# Side-chain replacements in a nanobody against bacteriocin-protection protein

The target is a bacterial bacteriocin-protection protein: MSDTPQTTTPAPGSAPSAAASSPALPGGVVHELPADLAASLLADPPTAQLWRGLTPLGRNEFVCWVEDAKKPETRARRIRRTGEEMHEGKRRPCCWPGCKHRERTGR

The starting nanobody, numbered sequentially along its chain, is: QVQLVESGGGLVQAGGSLRLSCAASESTLSKFVMGWFRQAPGPEREFVATILPGTGITYYRNSVKGRFTISRDNAKNTVYLQMNNMKPEDTAVYYCAAFGSSGRGLLGLEFYWGQGTQVTVSS

The two are predicted to dock like this:
Amino acid sequence: MSDTPQTTTPAPGSAPSAAASSPALPGGVVHELPADLAASLLADPPTAQLWRGLTPLGRNEFVCWVEDAKKPETRARRIRRTGEEMHEGKRRPCCWPGCKHRERTGR
Amino acid sequence: QVQLVESGGGLVQAGGSLRLSCAASESTLSKFVMGWFRQAPGPEREFVATILPGTGITYYRNSVKGRFTISRDNAKNTVYLQMNNMKPEDTAVYYCAAFGSSGRGLLGLEFYWGQGTQVTVSS
């Protein structure tokens, strides 16, 4: 009856390392998650959950696709489409030929 | 060092407005996505709004779209959250955040947080 859990301490200036309040969004195999794509994913929890459910390879393909955009409006559209395509059941970008930046092991 | 200090929280009646400010250290707004998260009574810190460096593209949690506006003043190294038509569900500690890619691939994002400012919406 006596011992209460204690620590509900509000986050201090920098987040503690453990079970911290920082959102966790994984990246791909060779591509880290860019922050603009992350911001889009974080804005909608169901979309973020779909992202976490992709394989590292699938996430890598979406990141590579987004970063391959040459114009800012194309990049913004691919970021929006990433969320939409996942909700349509896709696990990698439709019609994207695949990331060319993975290691030269060739497989 | 990234330093973030929130201000502007307080008590407001439902339907009212508040404006939060987040003073950031130099170069923070040009390098990081800036945003606001909130932690209601309960377990989770939830996304509220972000503004991208450079382009200034914004994203909002669906429940706050049309009511909240994130903005920035780069000259003052300050990000704002204008909260209009507030509802009791908006009651939370609001945290300013700065985040970017960690540079370590599989580790994902690196977050820096302020200390938080309490916002309470009374009915």

All structures and outcomes here are computed predictions, and none has been confirmed by experiment.

## Trial 1: Leu52Phe and Leu106His

The binder's Leu52, in CDR2, rests against target Asp36, while Leu106 in CDR3 has no steady partner. Our model suggests that Leu52Phe with Leu106His greatly hinders recognition of the target.

The variant cannot be placed with confidence, so there are no contacts to tell us which ring is the problem. The starting design remains the parent sequence, the best so far and the base for the next trial.

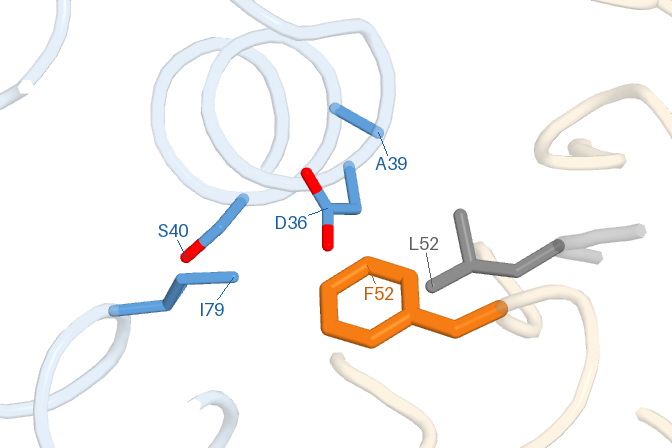
Leu52Phe near target Asp36, Ala39, Ser40 and Ile79, with the old side chain gray, the new one orange and target residues blue. Dashes in these pictures mark polar contacts in a single prediction; the text goes by what most predictions agree on, which may be fewer bonds.

## Trial 2: Ser30Arg and Leu107Ser

Neither Ser30 in CDR1 nor Leu107 in CDR3 touches the target consistently. Per the model, Ser30Arg with Leu107Ser probably enhances recognition, and both enter the parent sequence.

Arg30 finds no partner, but Ser107 settles against target Pro26. Next door, binder Leu106 gains a backbone-to-backbone hydrogen bond with target Gly27 and contacts with Val30 and His31. The smaller serine may let the loop lie closer to the target, although its effect cannot be separated from the arginine's.

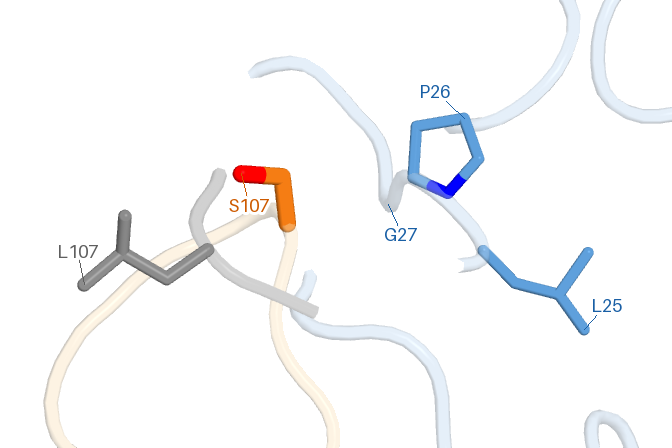
Leu107Ser beside target Leu25, Pro26 and Gly27.

## Trial 3: Tyr59Asp and Leu106Pro

Tyr59 in CDR2 covers Ala39 and Ser40 on a target helix. Binder Leu106 bonds to target Gly27 and lies along Val29, Val30 and His31. All told, the Tyr59Asp and Leu106Pro variant is predicted to bind far more weakly, and it is dropped.

No reliable binding mode emerges. Aspartate puts a charge where a ring covered the helix, and proline restricts the backbone and removes its amide hydrogen. Either could be responsible.

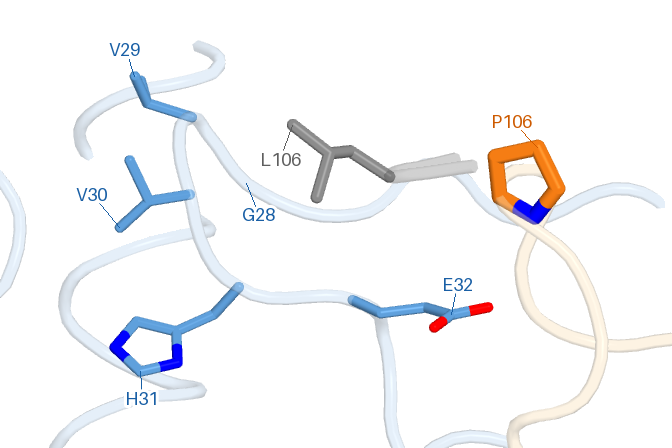
Leu106Pro, with the variant laid onto the earlier design's pose, near target Gly28 through Glu32.

## Trial 4: Tyr59Phe and Phe99Leu

Two binder rings share that helix, Tyr59 on target Ala39 and Ser40, and Phe99 of CDR3 on target Ala39 and Leu42. Tyr59Phe with Phe99Leu is expected to make a much looser binder than the parent sequence, which stands.

Phe59 keeps the tyrosine's contacts, but Leu99 only grazes target Ala35 and Leu42. Binder Ser101 loses its contact with target Glu32 and its hydrogen bond to the Leu33 backbone. The bond to target Gly27 also goes, though binder Leu109 picks up target Ala35. This hints that the ring at 99 helps seat CDR3.

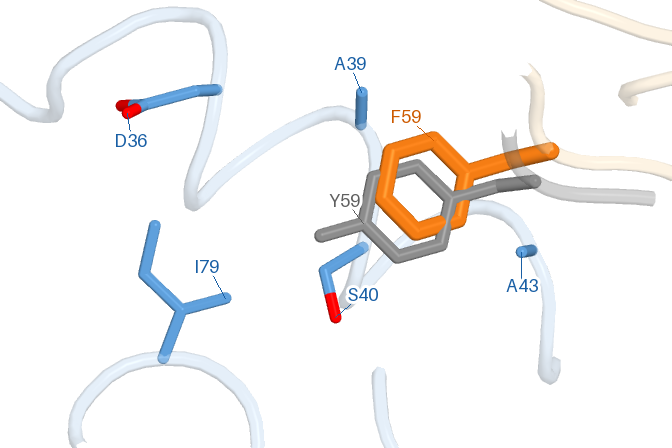
Tyr59Phe with target Asp36, Ala39, Ser40, Ala43 and Ile79.

## Trial 5: Leu52Val and Leu106Gly

Binder Leu52 meets target Asp36, and binder Leu106 engages target Gly27 and Val29 through His31. Our model suggests that Leu52Val with Leu106Gly enhances recognition, and both are carried forward.

Val52 still reaches Asp36, while Gly106 merely brushes Gly27, so the leucine's contacts appear dispensable. The contacts do not explain the gain, though glycine may let the loop relax.

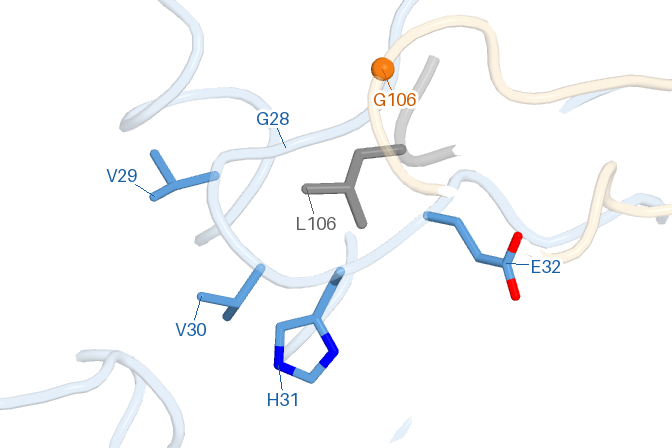
Leu106Gly alongside target Gly28 through Glu32.

## Trial 6: Phe99Tyr and Gly106Asp

In the new parent sequence, Phe99 sits on target Ala35 and Ala39, and Gly106 is just within reach of target Gly27. Per the model, Phe99Tyr with Gly106Asp probably impairs recognition severely. Neither is kept.

Tyr99 lies against target Leu42 instead, Asp106 has no stable contact, and binder Thr50 loses target Ala39. A hydroxyl may be hard to accommodate on this nonpolar patch, and the aspartate may be unwelcome near target Glu32.

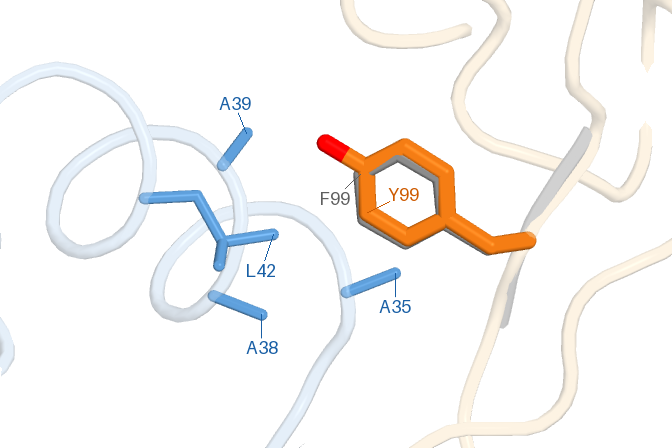
Phe99Tyr, with the old binder laid onto the new pose, near target Ala35, Ala38, Ala39 and Leu42.

## Trial 7: Ser101Val and Gly106Ala

Ser101 in CDR3 touches target Glu32 and hydrogen-bonds to the backbone of target Leu33. Binder Gly106 skims target Gly27. All told, the Ser101Val and Gly106Ala variant is computed to bind much more weakly and is set aside.

Val101 contacts target Glu32 and Pro34 but has no hydroxyl for the hydrogen bond, and Ala106 hardly reaches Glu32. The missing bond is a plausible cause, as is reduced backbone freedom at 106.

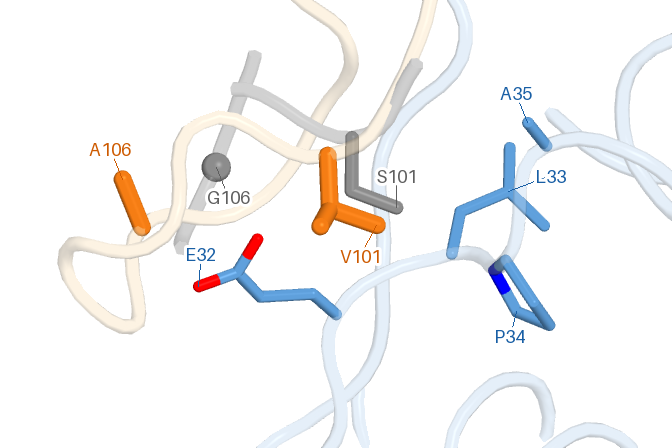
Ser101Val and Gly106Ala with target Glu32, Leu33, Pro34 and Ala35.

## Trial 8: Thr55Tyr and Tyr59Thr

Within CDR2, Thr55 lightly touches target Pro72, and Tyr59 covers target Ala39 and Ser40. Thr55Tyr with Tyr59Thr likely gives a looser binder in the prediction, so the parent sequence stays.

Tyr55 now rests on Pro72, but Thr59 makes only glancing contact with target Ala39, Ser40 and Ala43. The new packing apparently fails to make up for what is lost on the helix.

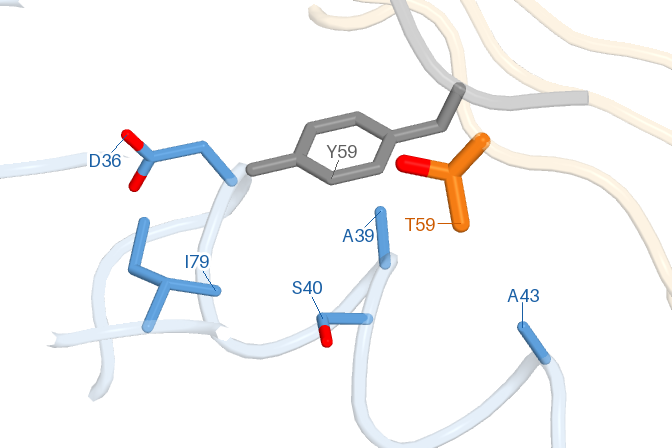
Tyr59Thr near target Asp36, Ala39, Ser40, Ala43 and Ile79.

## Trial 9: Thr58Ala and Phe99Leu

Thr58 in CDR2 has no regular partner, whereas binder Phe99 lies on target Ala35 and Ala39. Our model suggests that Thr58Ala with Phe99Leu strongly hinders recognition, and the pair is discarded.

The binder shifts, with Ala58 still out of contact. As in trial 4, Leu99 scarcely meets target Ala35 and Leu42, binder Leu109 gains Ala35, and binder Ser101 lets go of target Glu32 and Leu33. Seeing this twice points toward Phe99Leu, although neither trial tests it alone.

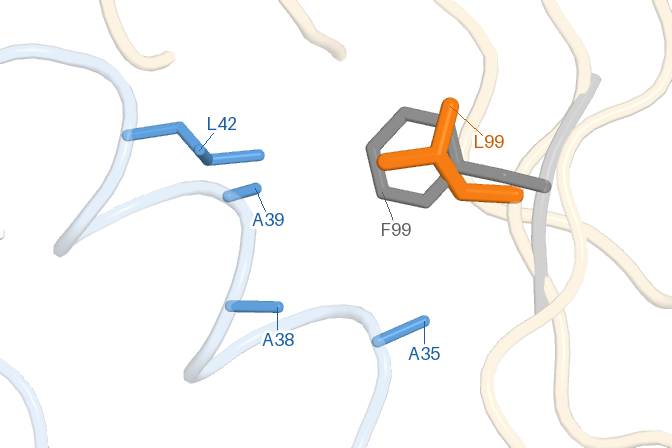
Phe99Leu facing target Ala35, Ala38, Ala39 and Leu42.

## Trial 10: Glu110Lys and Tyr112Trp

Glu110 and Tyr112 lie late in CDR3, and neither holds a contact with the target. Per the model, Glu110Lys with Tyr112Trp probably enhances recognition. Both join the parent sequence.

The new residues make no steady contact either, so the interface offers no direct explanation. The charge reversal or the larger ring might influence the loop's conformation.

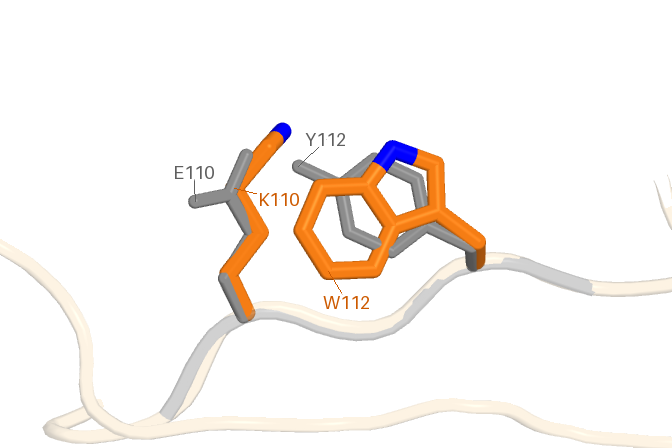
Tyr112Trp and Glu110Lys, with the old binder laid onto the new pose and no target residue close enough to draw.

## Trial 11: Gly103Asp and Leu109Phe

In CDR3, Gly103 grazes target Glu32, and Leu109 nestles against target Leu33 and Ala38. All told, the Gly103Asp and Leu109Phe variant is predicted to bind far more weakly and is not retained.

The binder moves, leaving Asp103 without a partner and Phe109 on target Ala35 and Ala38. Binder Phe99 loses target Ala35, Ser101 loses its bond to target Leu33, and Phe111 loses target Ser22. The bulkier ring may displace the loop, or the aspartate may be repelled by Glu32.

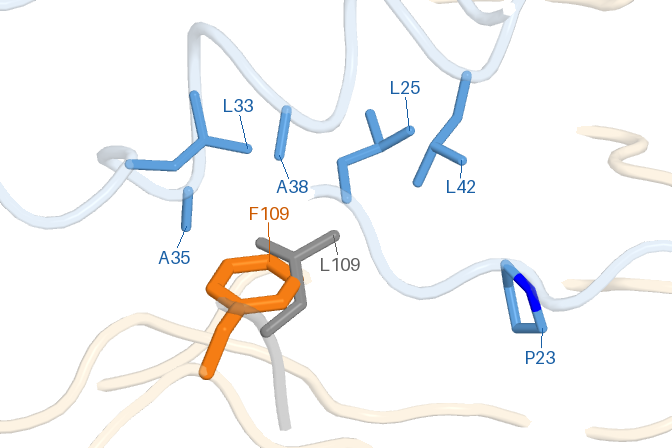
Leu109Phe among target Pro23, Leu25, Leu33, Ala35, Ala38 and Leu42.

## Trial 12: Tyr59Trp and Ser107Pro

Binder Tyr59 lies over target Ala39 and Ser40. Binder Ser107 by now touches target Ala24 and shares a main-chain hydrogen bond with target Leu25. Tyr59Trp with Ser107Pro is expected to make a much looser binder, and the parent sequence is unchanged.

Both new residues preserve those contacts. Trp59 even adds target Ile79, and binder Leu109 adds target Leu25. The contacts therefore do not explain the loss, although the binder shifts position, which could reflect strain.

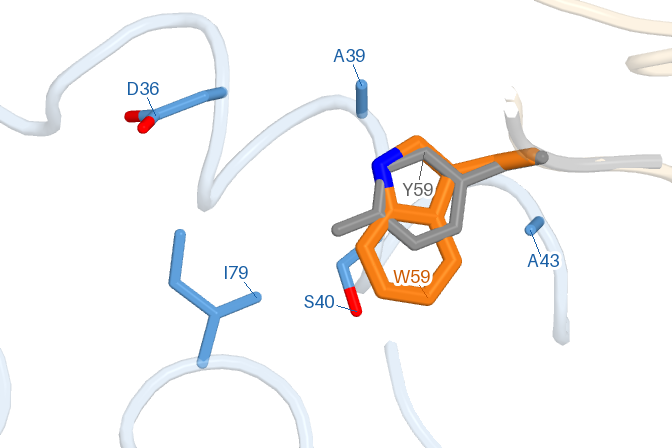
Tyr59Trp with target Asp36, Ala39, Ser40, Ala43 and Ile79.

## Trial 13: Ile57Val and Phe99Tyr

Ile57 in CDR2 just reaches target Ala76, while binder Phe99 spans target Ala35, Ala39 and Leu42. Our model suggests that Ile57Val with Phe99Tyr hinders recognition, so neither is adopted.

Val57 has no lasting contact, and Tyr99 keeps Ala39 and Leu42 but misses Ala35, as in trial 6. That again suggests a poor fit for the hydroxyl, though the shorter residue at 57 may contribute.

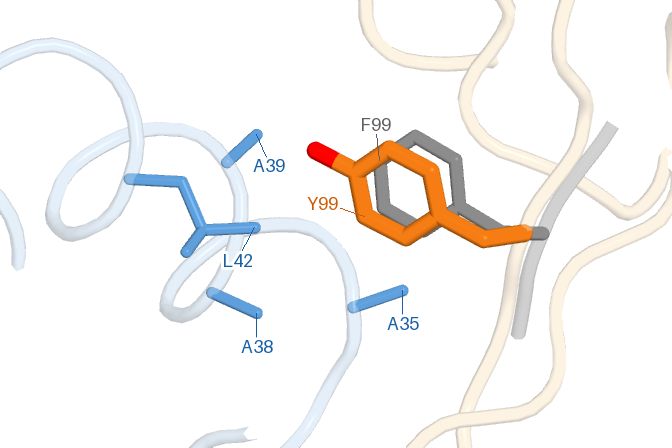
Phe99Tyr beside target Ala35, Ala38, Ala39 and Leu42.

## Trial 14: Tyr59Asn and Gly103Lys

Binder Tyr59 rests on target Ala39 and Ser40, and binder Gly103 brushes target Glu32. Per the model, Tyr59Asn with Gly103Lys probably leaves recognition about the same. The parent sequence is kept.

Asn59 only skims target Ala39, Ser40 and Ala43, while Lys103 lies against Glu32. A favorable pairing of charges may offset the lost ring, or both replacements may simply be tolerated.

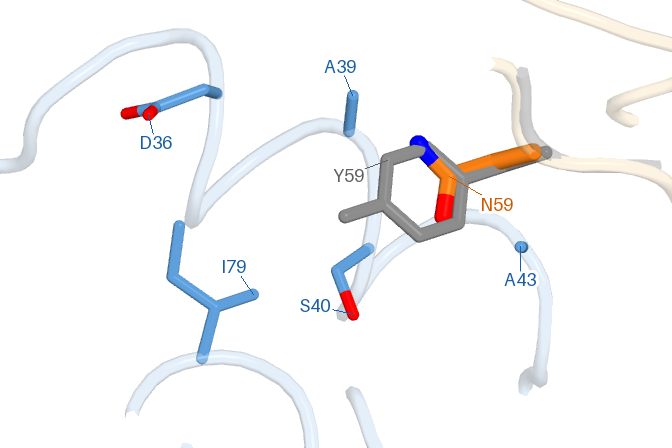
Tyr59Asn near target Asp36, Ala39, Ser40, Ala43 and Ile79.

## Trial 15: Tyr59Ser and Leu109Ala

These replacements shorten binder Tyr59, on target Ala39 and Ser40, and binder Leu109, on target Leu33 and Ala38. All told, the Tyr59Ser and Leu109Ala variant is modelled as binding far more weakly, and it is dropped.

Its position on the target is too uncertain for contacts to be read. Trimming both side chains presumably removes too much nonpolar surface.

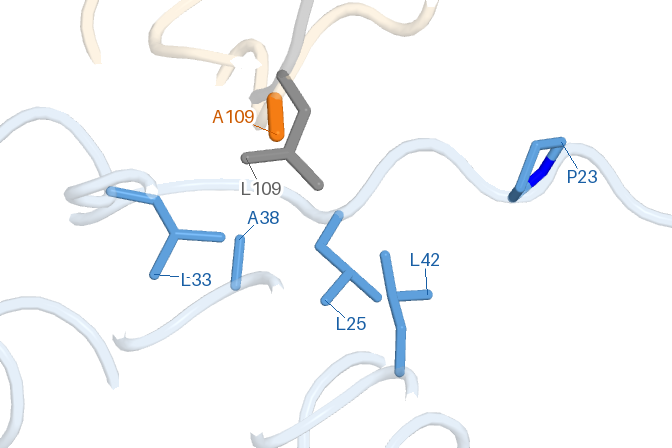
Leu109Ala among target Pro23, Leu25, Leu33, Ala38 and Leu42.

## Trial 16: Thr50Ile and Phe111Leu

Thr50 in CDR2 makes marginal contact with target Ala39, and Phe111 in CDR3 lies against Ser22 and Pro23 in a target loop. Thr50Ile with Phe111Leu is predicted to give a far looser binder than the parent sequence, which stands.

Again no dependable complex is predicted. Aromatic rings pair well with proline, so leucine may be a poor substitute, but crowding by Ile50 is also possible.

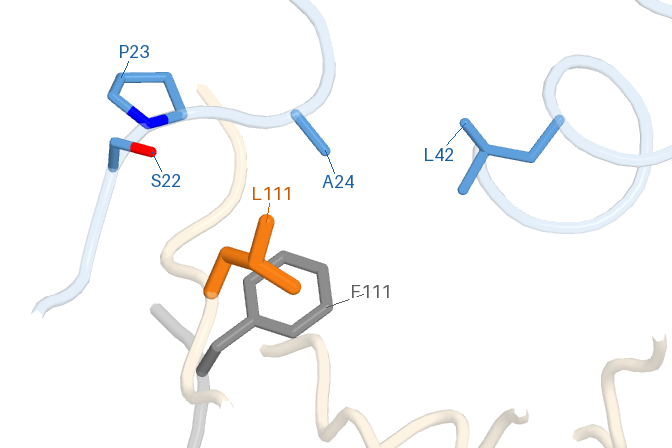
Phe111Leu with target Ser22, Pro23, Ala24 and Leu42.

## Trial 17: Tyr59Lys and Gly108Asn

Binder Tyr59 covers target Ala39 and Ser40, while Gly108 in CDR3 lightly touches target Leu25 and Leu33. Our model suggests that Tyr59Lys with Gly108Asn greatly hinders recognition, and neither is carried forward.

Lys59 keeps only Ser40, and Asn108 meets target Pro26 instead of the two leucines. Lysine may cover the alanine poorly, and a polar side chain at 108 may not fit where glycine does.

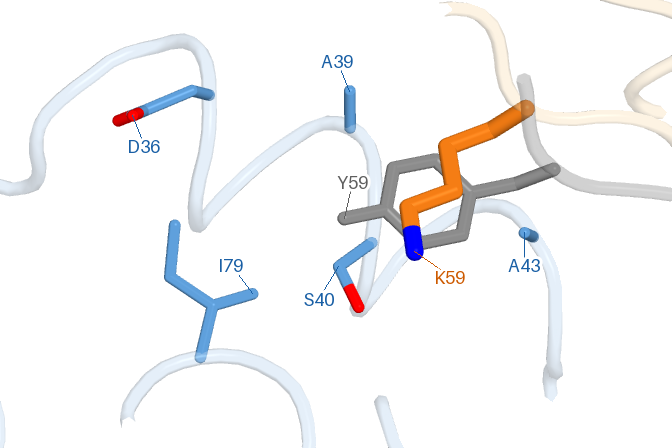
Tyr59Lys near target Asp36, Ala39, Ser40, Ala43 and Ile79.

## The resulting design

The best design is that of trial 10, carrying Ser30Arg, Leu52Val, Leu106Gly, Leu107Ser, Glu110Lys and Tyr112Trp. Its interface is modelled with confidence, and it is predicted to bind far better than the starting nanobody.

Its sequence is: QVQLVESGGGLVQAGGSLRLSCAASESTLRKFVMGWFRQAPGPEREFVATIVPGTGITYYRNSVKGRFTISRDNAKNTVYLQMNNMKPEDTAVYYCAAFGSSGRGGSGLKFWWGQGTQVTVSS

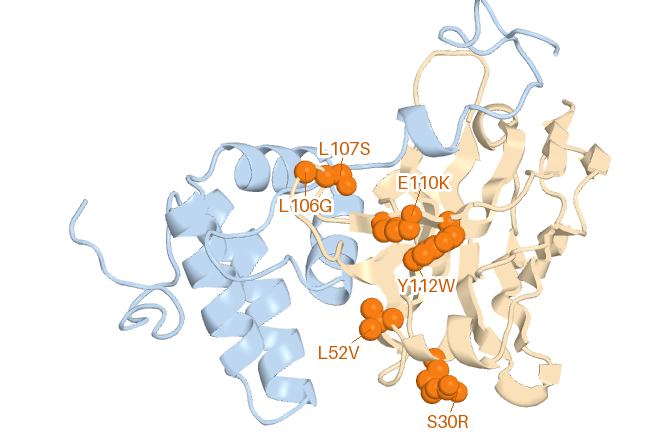
The whole final complex, with the target pale blue, the binder pale orange and side chains that differ from the start as orange spheres.

## What this target wants from a binder

The predictions favor largely nonpolar cover for the target helix from Ala35 to Ala43, supplied by binder Val33, Phe47, Val52, Tyr59, Phe99 and Leu109. Phenylalanine looks preferable at 99, since every variant with leucine or tyrosine there fares worse. Leucine appears to be a suitable size at 109. Tyrosine is the safest choice at 59, although asparagine is tolerated alongside Lys103.

They also favor aromatic residues around target Pro23, namely binder Phe37, Phe111 and Trp113, with Tyr95 on target Pro16. Hydrogen bonds run from binder Trp113 to target Ser22, from the Ser101 hydroxyl to the target's Leu33 backbone, and from the Ser107 backbone to target Leu25. Small residues at binder positions 106 to 108 appear to suit this arrangement.

The changes to avoid, on these predictions, are removing the hydroxyl at 101 or the ring at 111, proline at 106 or 107, and aspartate at 103 or 106 near target Glu32. Because the replacements all come in pairs, each preference at a single position remains an inference.